Our starting design is a 67-residue minibinder that lays two helices against pyridoxamine 5'-phosphate oxidase from Streptomyces.

Here is the target: MSQNDAFRALDRQECLRLLAEAPVGRVVYTRQALPAVLPINFCLDTDLSVLLRTSPDSDLIRAIDGVVVAFEADEFDATTQSGWSVVVTGRATLVTDLAEHERLSHSGPTSWMPLRDAVLVRIESGIVTGRELKGTHGAR

And here is the starting binder: SEEEKKLLEESLEAFGKFFHEKKAEIYEKHKNNPNATDAEFAKDLSLLLELLSEFMKKYREAKKALS

This is the structural model for those sequences.
Amino acid sequence: MSQNDAFRALDRQECLRLLAEAPVGRVVYTRQALPAVLPINFCLDTDLSVLLRTSPDSDLIRAIDGVVVAFEADEFDATTQSGWSVVVTGRATLVTDLAEHERLSHSGPTSWMPLRDAVLVRIESGIVTGRELKGTHGAR
Amino acid sequence: SEEEKKLLEESLEAFGKFFHEKKAEIYEKHKNNPNATDAEFAKDLSLLLELLSEFMKKYREAKKALS
Repeated sequence: MSQNDAFRALDRQECLRLLAEAPVGRVVYTRQALPAVLPINFCLDTDLSVLLRTSPDSDLIRAIDGVVVAFEADEFDATTQSGWSVVVTGRATLVTDLAEHERLSHSGPTSWMPLRDAVLVRIESGIVTGRELKGTHGAR
Repeated sequence: SEEEKKLLEESLEAFGKFFHEKKAEIYEKHKNNPNATDAEFAKDLSLLLELLSEFMKKYREAKKALS
């Protein structure tokens, strides 16, 4: 079977719907001219931007604030060899409007990291791409 | 009280203005000064982010105490 037959491109609406269901994703960015990947809890805001909650980490914030980054989430079932992946490419910005910060803190993402995470970053849902992999249930 | 709630919200607004202005100042310092170092940028930003974290913690504690 062709790899092309196994993949289906997802449209923007499908991608955003799948993102809303995922509990964690990964920020992909550049640090000191090298690629970096940070697994992180997230959620979608009402404007469908990606919201990240993180610690007061100046190295991370210096690397991504005001910079275009990628954010990826996926879900794969190895038994059925099926699932999906979504990538959001957009500008990340530190949330500086503290009334907005407070609103998001009541409904924002749950962090994997210790509970001193009070820094919020928003990633615009600018370019959103995704693929769905249809399972092969033992080729069967 | 209503007076305490009003003062608390005024403090959020005031800190928000300070935070926004200070962040802009730090970024302009690094962007426009060829003598500025990455270490100085990291230090300035780290201090500001820690201030945000501490302020929001105290704000939330105070808001809970007033509710």

Every structure and effect we discuss comes from comparing computed models, with nothing measured.

On the binder's first helix, Leu12 and Phe15 cover target Leu98, Phe19 rests against target Leu94 and Thr96, and Lys23 and Tyr27 make polar contacts with target Asp65. On the second helix, Leu45 and Leu49 settle onto the target's stretch from Pro56 to Arg62. Farther along, binder Met56, Tyr59, Arg60 and Lys63 gather around target Glu102. This is our first running best.

## Design 1

We begin with F15W+E50K+Y59I, which is predicted to be affinity-reducing. In the starting binder, Phe15 touches target Leu98, Glu50 touches target Pro56, and Tyr59 leans on target Glu102. The variant cannot be placed reliably, so we cannot tell whether the larger ring, the reversed charge or the lost tyrosine matters. We keep the starting design.

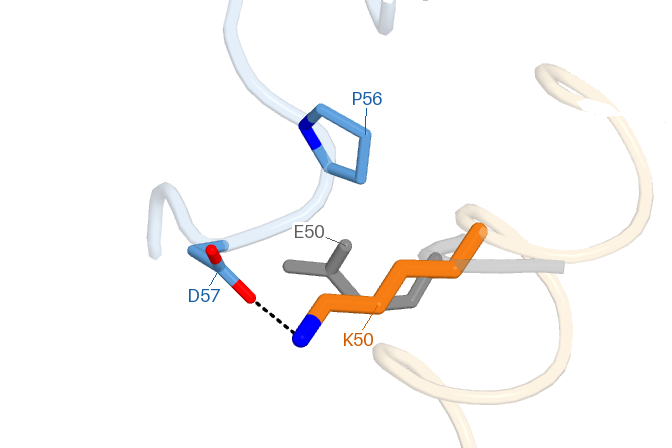
E50K beside target Pro56 and Asp57, with the old side chain gray, the new one orange and target residues blue. Throughout, dashed lines are the polar contacts of just the one model drawn; a bond that most other predictions lack is treated as absent in the text.

## Design 2

After F15V+L45E, the modelled interface is less stable. Valine offers less surface than binder Phe15 for covering target Leu98, and glutamate puts a charge where binder Leu45 meets target Ser58, Ile61 and Arg62. Either could weaken nonpolar packing, though no dependable pose emerges to check this.

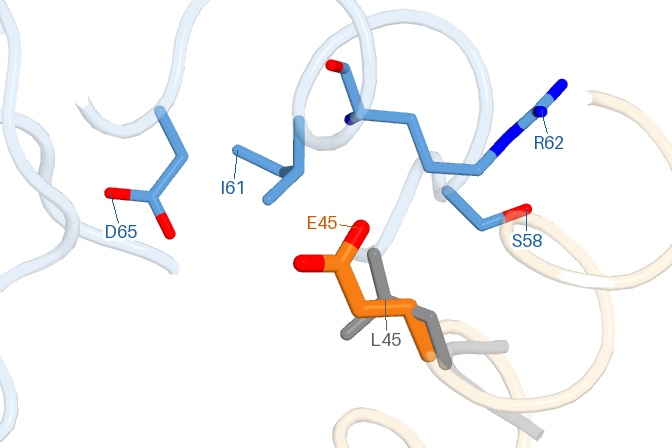
L45E laid onto the earlier pose, with target Ser58, Ile61, Arg62 and Asp65.

## Design 3

If S53L is made, the binder is predicted to bind better. Binder Ser53 only grazes target Pro56 and Ala118, whereas leucine sits against both and reaches Asp117 and Val119. The larger, nonpolar side chain probably fills unused space between these target loops. Nearby contacts rearrange, and binder Ala42 gives up a backbone hydrogen bond to target Ser58. This becomes the running best.

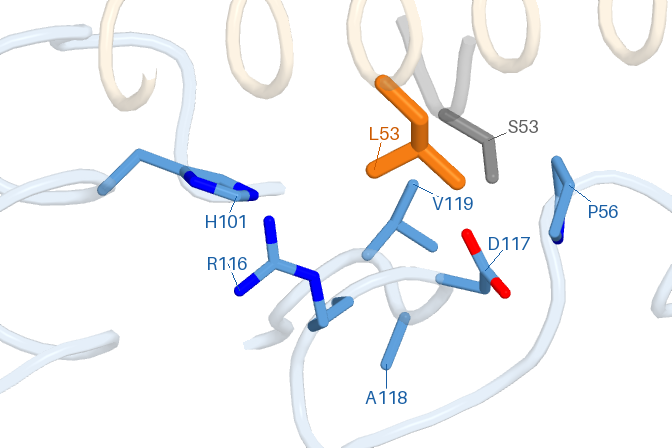
S53L among target Pro56, His101 and Arg116 through Val119.

## Design 4

With E50R, the binder is expected to bind more tightly. Arginine keeps glutamate's contact with target Pro56 and adds a salt bridge to target Asp57, which also gains a hydrogen bond from binder Ser46. A positive charge seems a better match for this acidic spot, and we carry it forward.

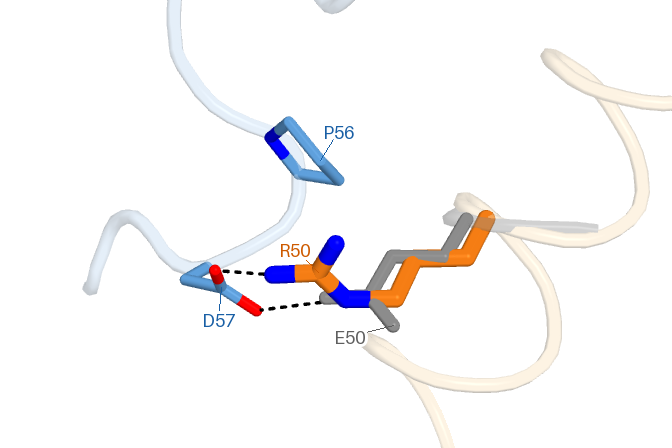
E50R beside target Pro56 and Asp57.

## Design 5

Under K23Y+R50L, predicted binding is far worse. Both original binder residues form salt bridges, Lys23 with target Asp65 and Arg50 with target Asp57, and neither replacement is charged. Losing an anchor on each helix may be why no convincing pose appears, but we cannot divide the blame.

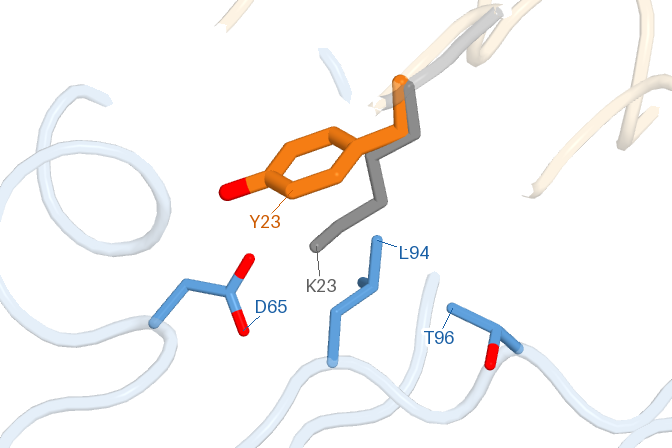
K23Y laid onto the earlier pose, with target Asp65, Leu94 and Thr96.

## Design 6

In the computation, F19H+D38M appears to compromise binding severely. Histidine brings a more polar ring to the place where binder Phe19 meets target Leu94 and Thr96. Methionine cannot reproduce binder Asp38's salt bridge to target Arg62. Both are plausible costs, although the variant's placement is uncertain.

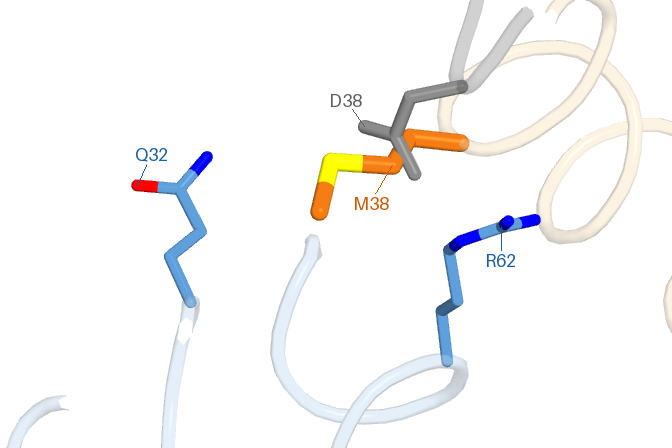
D38M near target Gln32 and Arg62.

## Design 7

Next is A42F, predicted to be strongly affinity-reducing. Binder Ala42 touches target Arg62, and phenylalanine extends to Asp57 and Asp59 as well. Meanwhile, binder Leu45 loses target Ile61, and binder Ser46 switches its hydrogen bond from target Asp57 to the backbone of Pro56. The ring may be making its contacts at its neighbours' expense.

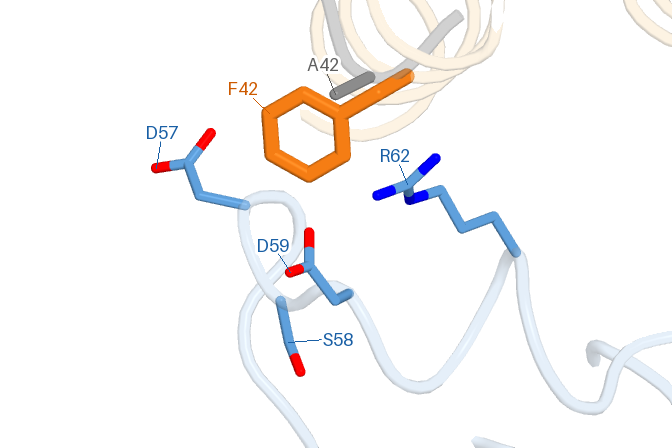
A42F with target Asp57, Ser58, Asp59 and Arg62.

## Design 8

The interface after F19V+D38E is modelled as more stable. Valine keeps binder Phe19's contact with target Thr96 but lets go of Leu94, while the longer glutamate preserves the salt bridge to target Arg62. Binder Leu52 also gains target His101. Perhaps the helices settle more comfortably, though the contacts offer no clear explanation. Both substitutions join the running best.

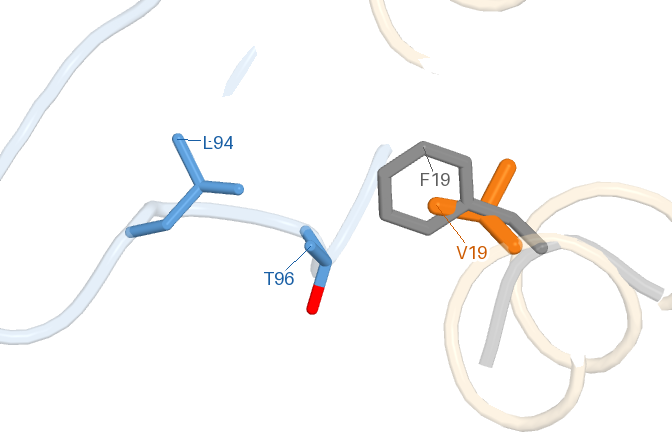
F19V beside target Leu94 and Thr96.

## Design 9

If L49F is made, we expect the binder to bind far worse. Binder Leu49 lies among target Pro56, Leu94 and Val119. Phenylalanine keeps the last two but trades Pro56 for Thr96, and binder Lys23 loses target Leu94. Since both side chains are hydrophobic, the likely problem is the rigid ring's size and shape.

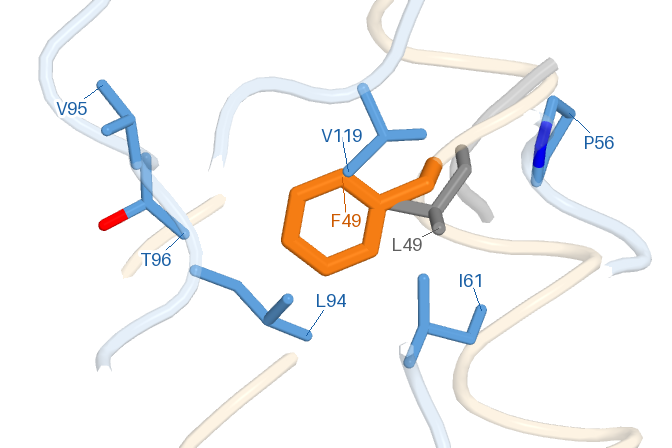
L49F among target Pro56, Ile61, Leu94, Thr96 and Val119.

## Design 10

With A42F, now alongside Val19 and Glu38, the binder is expected to bind less tightly. The ring adds target Asp57 and Ser58 to alanine's contact with Arg62. Once again, binder Ser46 loses its hydrogen bond to target Asp57, and binder Arg60 no longer nestles against target Glu102. The added bulk seems to disturb more than it contributes here.

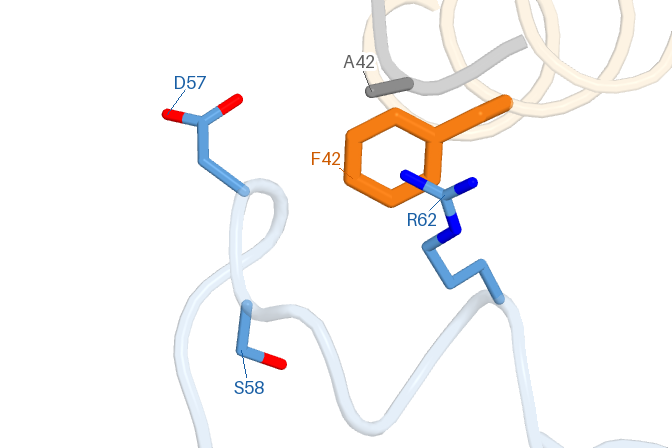
A42F with target Asp57, Ser58 and Arg62.

## Design 11

Under L52I, computed binding is much worse. Binder Leu52 touches target Leu98 and His101, while isoleucine touches Thr96 and Leu98. On the binder's first helix, Leu12, Val19 and Lys23 lose target Ala99, Thr96 and Leu94, respectively. Isoleucine branches closer to the backbone, which may shift how the two helices sit.

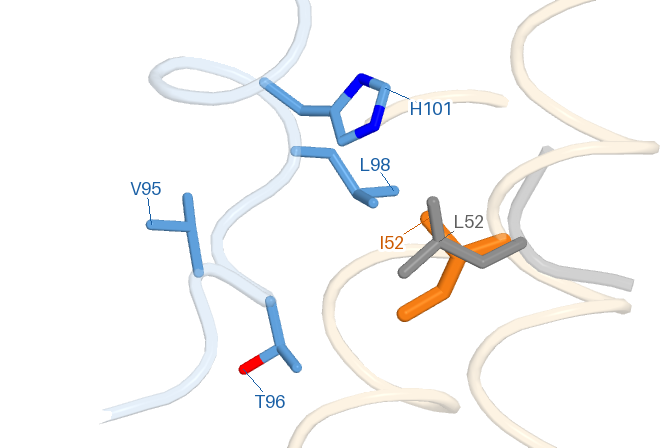
L52I near target Val95, Thr96, Leu98 and His101.

## Design 12

By prediction, L12M+K23L+R60Q compromises binding badly. Methionine replaces a leucine that touches target Leu98 and Ala99. The other substitutions remove the charges that pair binder Lys23 with target Asp65 and binder Arg60 with target Glu102. Those salt bridges are natural suspects, but we have no trustworthy pose to inspect.

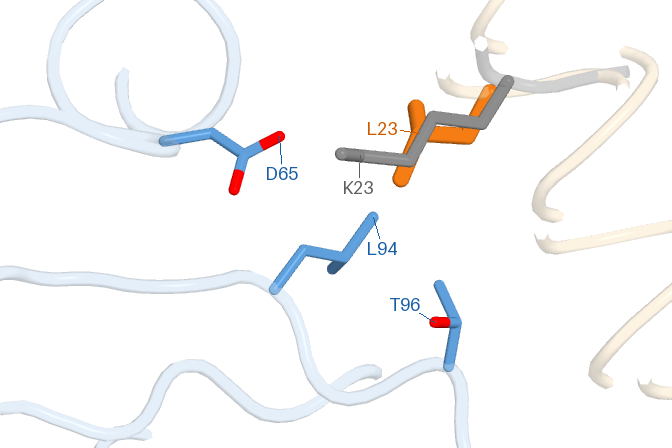
K23L laid onto the earlier pose, with target Asp65, Leu94 and Thr96.

## Design 13

For L53E, the predicted effect is strongly affinity-reducing. Glutamate retains binder Leu53's contacts with target Pro56 and Ala118 but loses Asp117 and Val119. A carboxylate is probably unwelcome in a largely nonpolar niche beside an aspartate. Leucine now outperforms both a small polar residue and a charged one here.

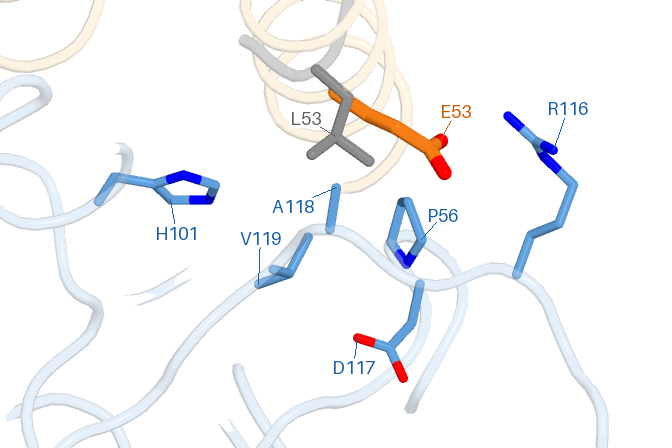
L53E among target Pro56, His101 and Arg116 through Val119.

## Design 14

After K23L+L49G+L53Q+R60F, the computed interface is far less stable. The binder loses charges facing target Asp65 and Glu102, along with both leucines that cover target Pro56 and Val119. Glycine can also loosen a helix. With so much changed and no reliable placement, we cannot single out a cause.

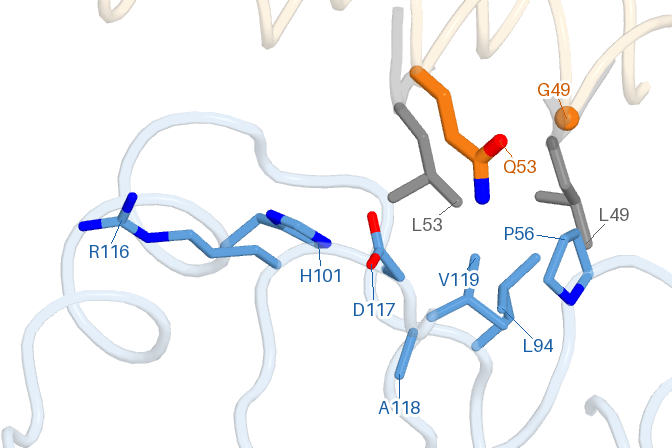
L53Q and L49G laid onto the earlier pose, near target Pro56, Leu94 and Arg116 through Val119.

## Design 15

If just K23L+L53Q is made, the binder is predicted to bind far worse. So this pair does harm even with binder Leu49 and Arg60 intact. The pose is again unresolved, but leucine cannot form Lys23's salt bridge to target Asp65, and glutamine presumably suits target Pro56 and Val119 less well than binder Leu53 does.

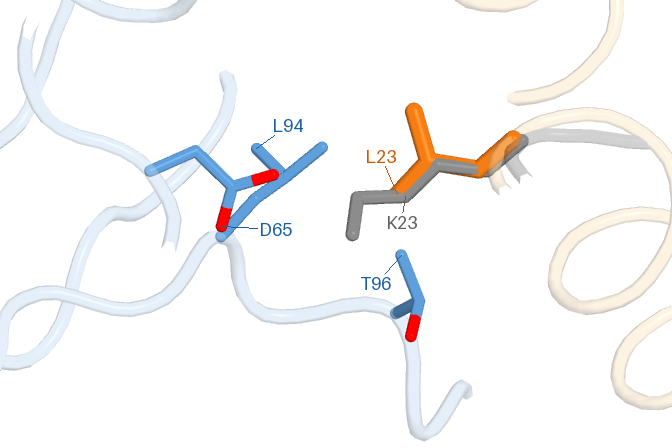
K23L superimposed on the earlier pose, beside target Asp65, Leu94 and Thr96.

## Design 16

With L49G+L53Q+R60D, the binder is expected to bind much less tightly. Binder Lys23 stays this time, but the leucines against target Pro56 and Val119 go, and aspartate could repel target Glu102 where arginine attracts it. Without a credible pose, these remain inferences. The running best is still Design 8.

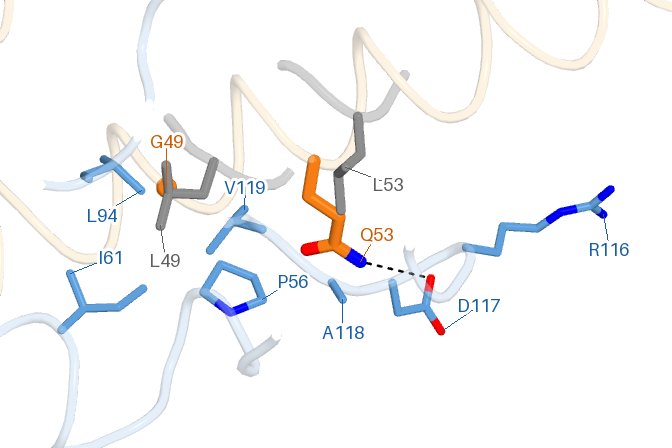
L53Q and L49G near target Pro56, Ile61, Leu94 and Arg116 through Val119.

## Design 17

Under L12F+A39E+A42F, modelled binding is better. Binder Phe12 keeps leucine's contacts with target Leu98 and Ala99. Binder position 39, previously without a steady partner, takes over the salt bridge to target Arg62 from Glu38. Binder Phe42 keeps target Arg62 and adds Asp57 and Ile61.

Remember that A42F alone loses twice, and in neither case reaches Ile61. Its companions may help the ring find that nonpolar surface, though their roles are not isolated. We carry all three forward.

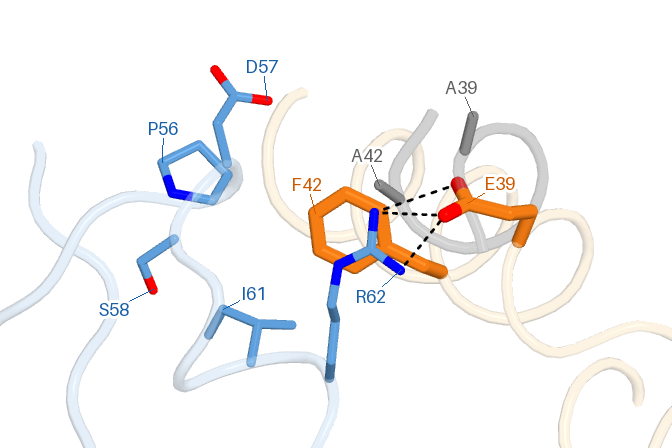
A42F and A39E with target Pro56, Asp57, Ser58, Ile61 and Arg62.

## Design 18

In the computation, K22R+N33D+L47E+L52I appears to boost binding. Binder positions 22, 33 and 47 have no lasting target contact before or after. Binder Ile52 touches target Thr96, Leu98 and His101, just as leucine does. Binder Met56 gains target His101, while Leu53 loses target Val119 and Arg60 loses its salt bridge to target Glu102.

These contacts do not explain the gain, particularly as L52I alone fares so poorly in an earlier background. All four substitutions enter the running best.

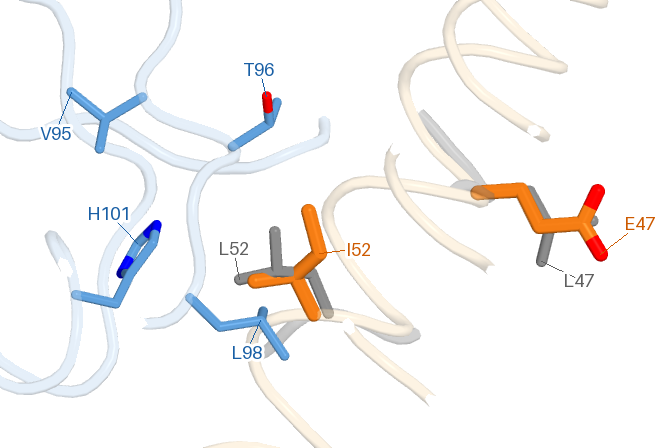
L52I and L47E with target Val95, Thr96, Leu98 and His101.

## What this target wants

Design 18 is the overall best, with a confidently modelled interface and far better predicted binding than the start. It carries L12F+F19V+K22R+N33D+D38E+A39E+A42F+L47E+E50R+L52I+S53L.

Here is its sequence: SEEEKKLLEESFEAFGKFVHERKAEIYEKHKNDPNATEEEFFKDLSELLRLILEFMKKYREAKKALS

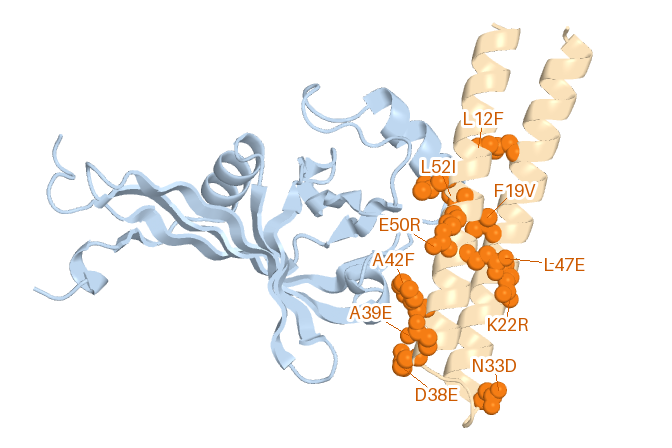
The whole final complex, with the target pale blue, the binder pale orange and side chains that differ from the start as orange spheres.

The predictions favor a nonpolar centre with carefully fitted shapes. Binder positions 49 and 53 do best with leucine, facing the target surface formed by Pro56, Ile61 and Asp117 through Val119. Beside them, binder Phe12, Phe15, Ile52, Phe55 and Met56 surround target Leu98, and binder Leu45 covers target Leu94.

Around that centre, they favor complementary charges. The clearest case is arginine at binder position 50, opposite target Asp57. The final model also pairs binder Lys23 with target Asp65, Glu39 with target Arg62, Arg60 with target Asp117, and Lys63 with target Glu102.

They disfavor serine or glutamate at binder position 53 and phenylalanine at 49. Combinations that remove the charge at 23, put glycine at 49 or add a charge at 45 also fare poorly. Finally, phenylalanine at 42 and isoleucine at 52 are favored only in company with other changes, so judge each substitution in the design that will carry it.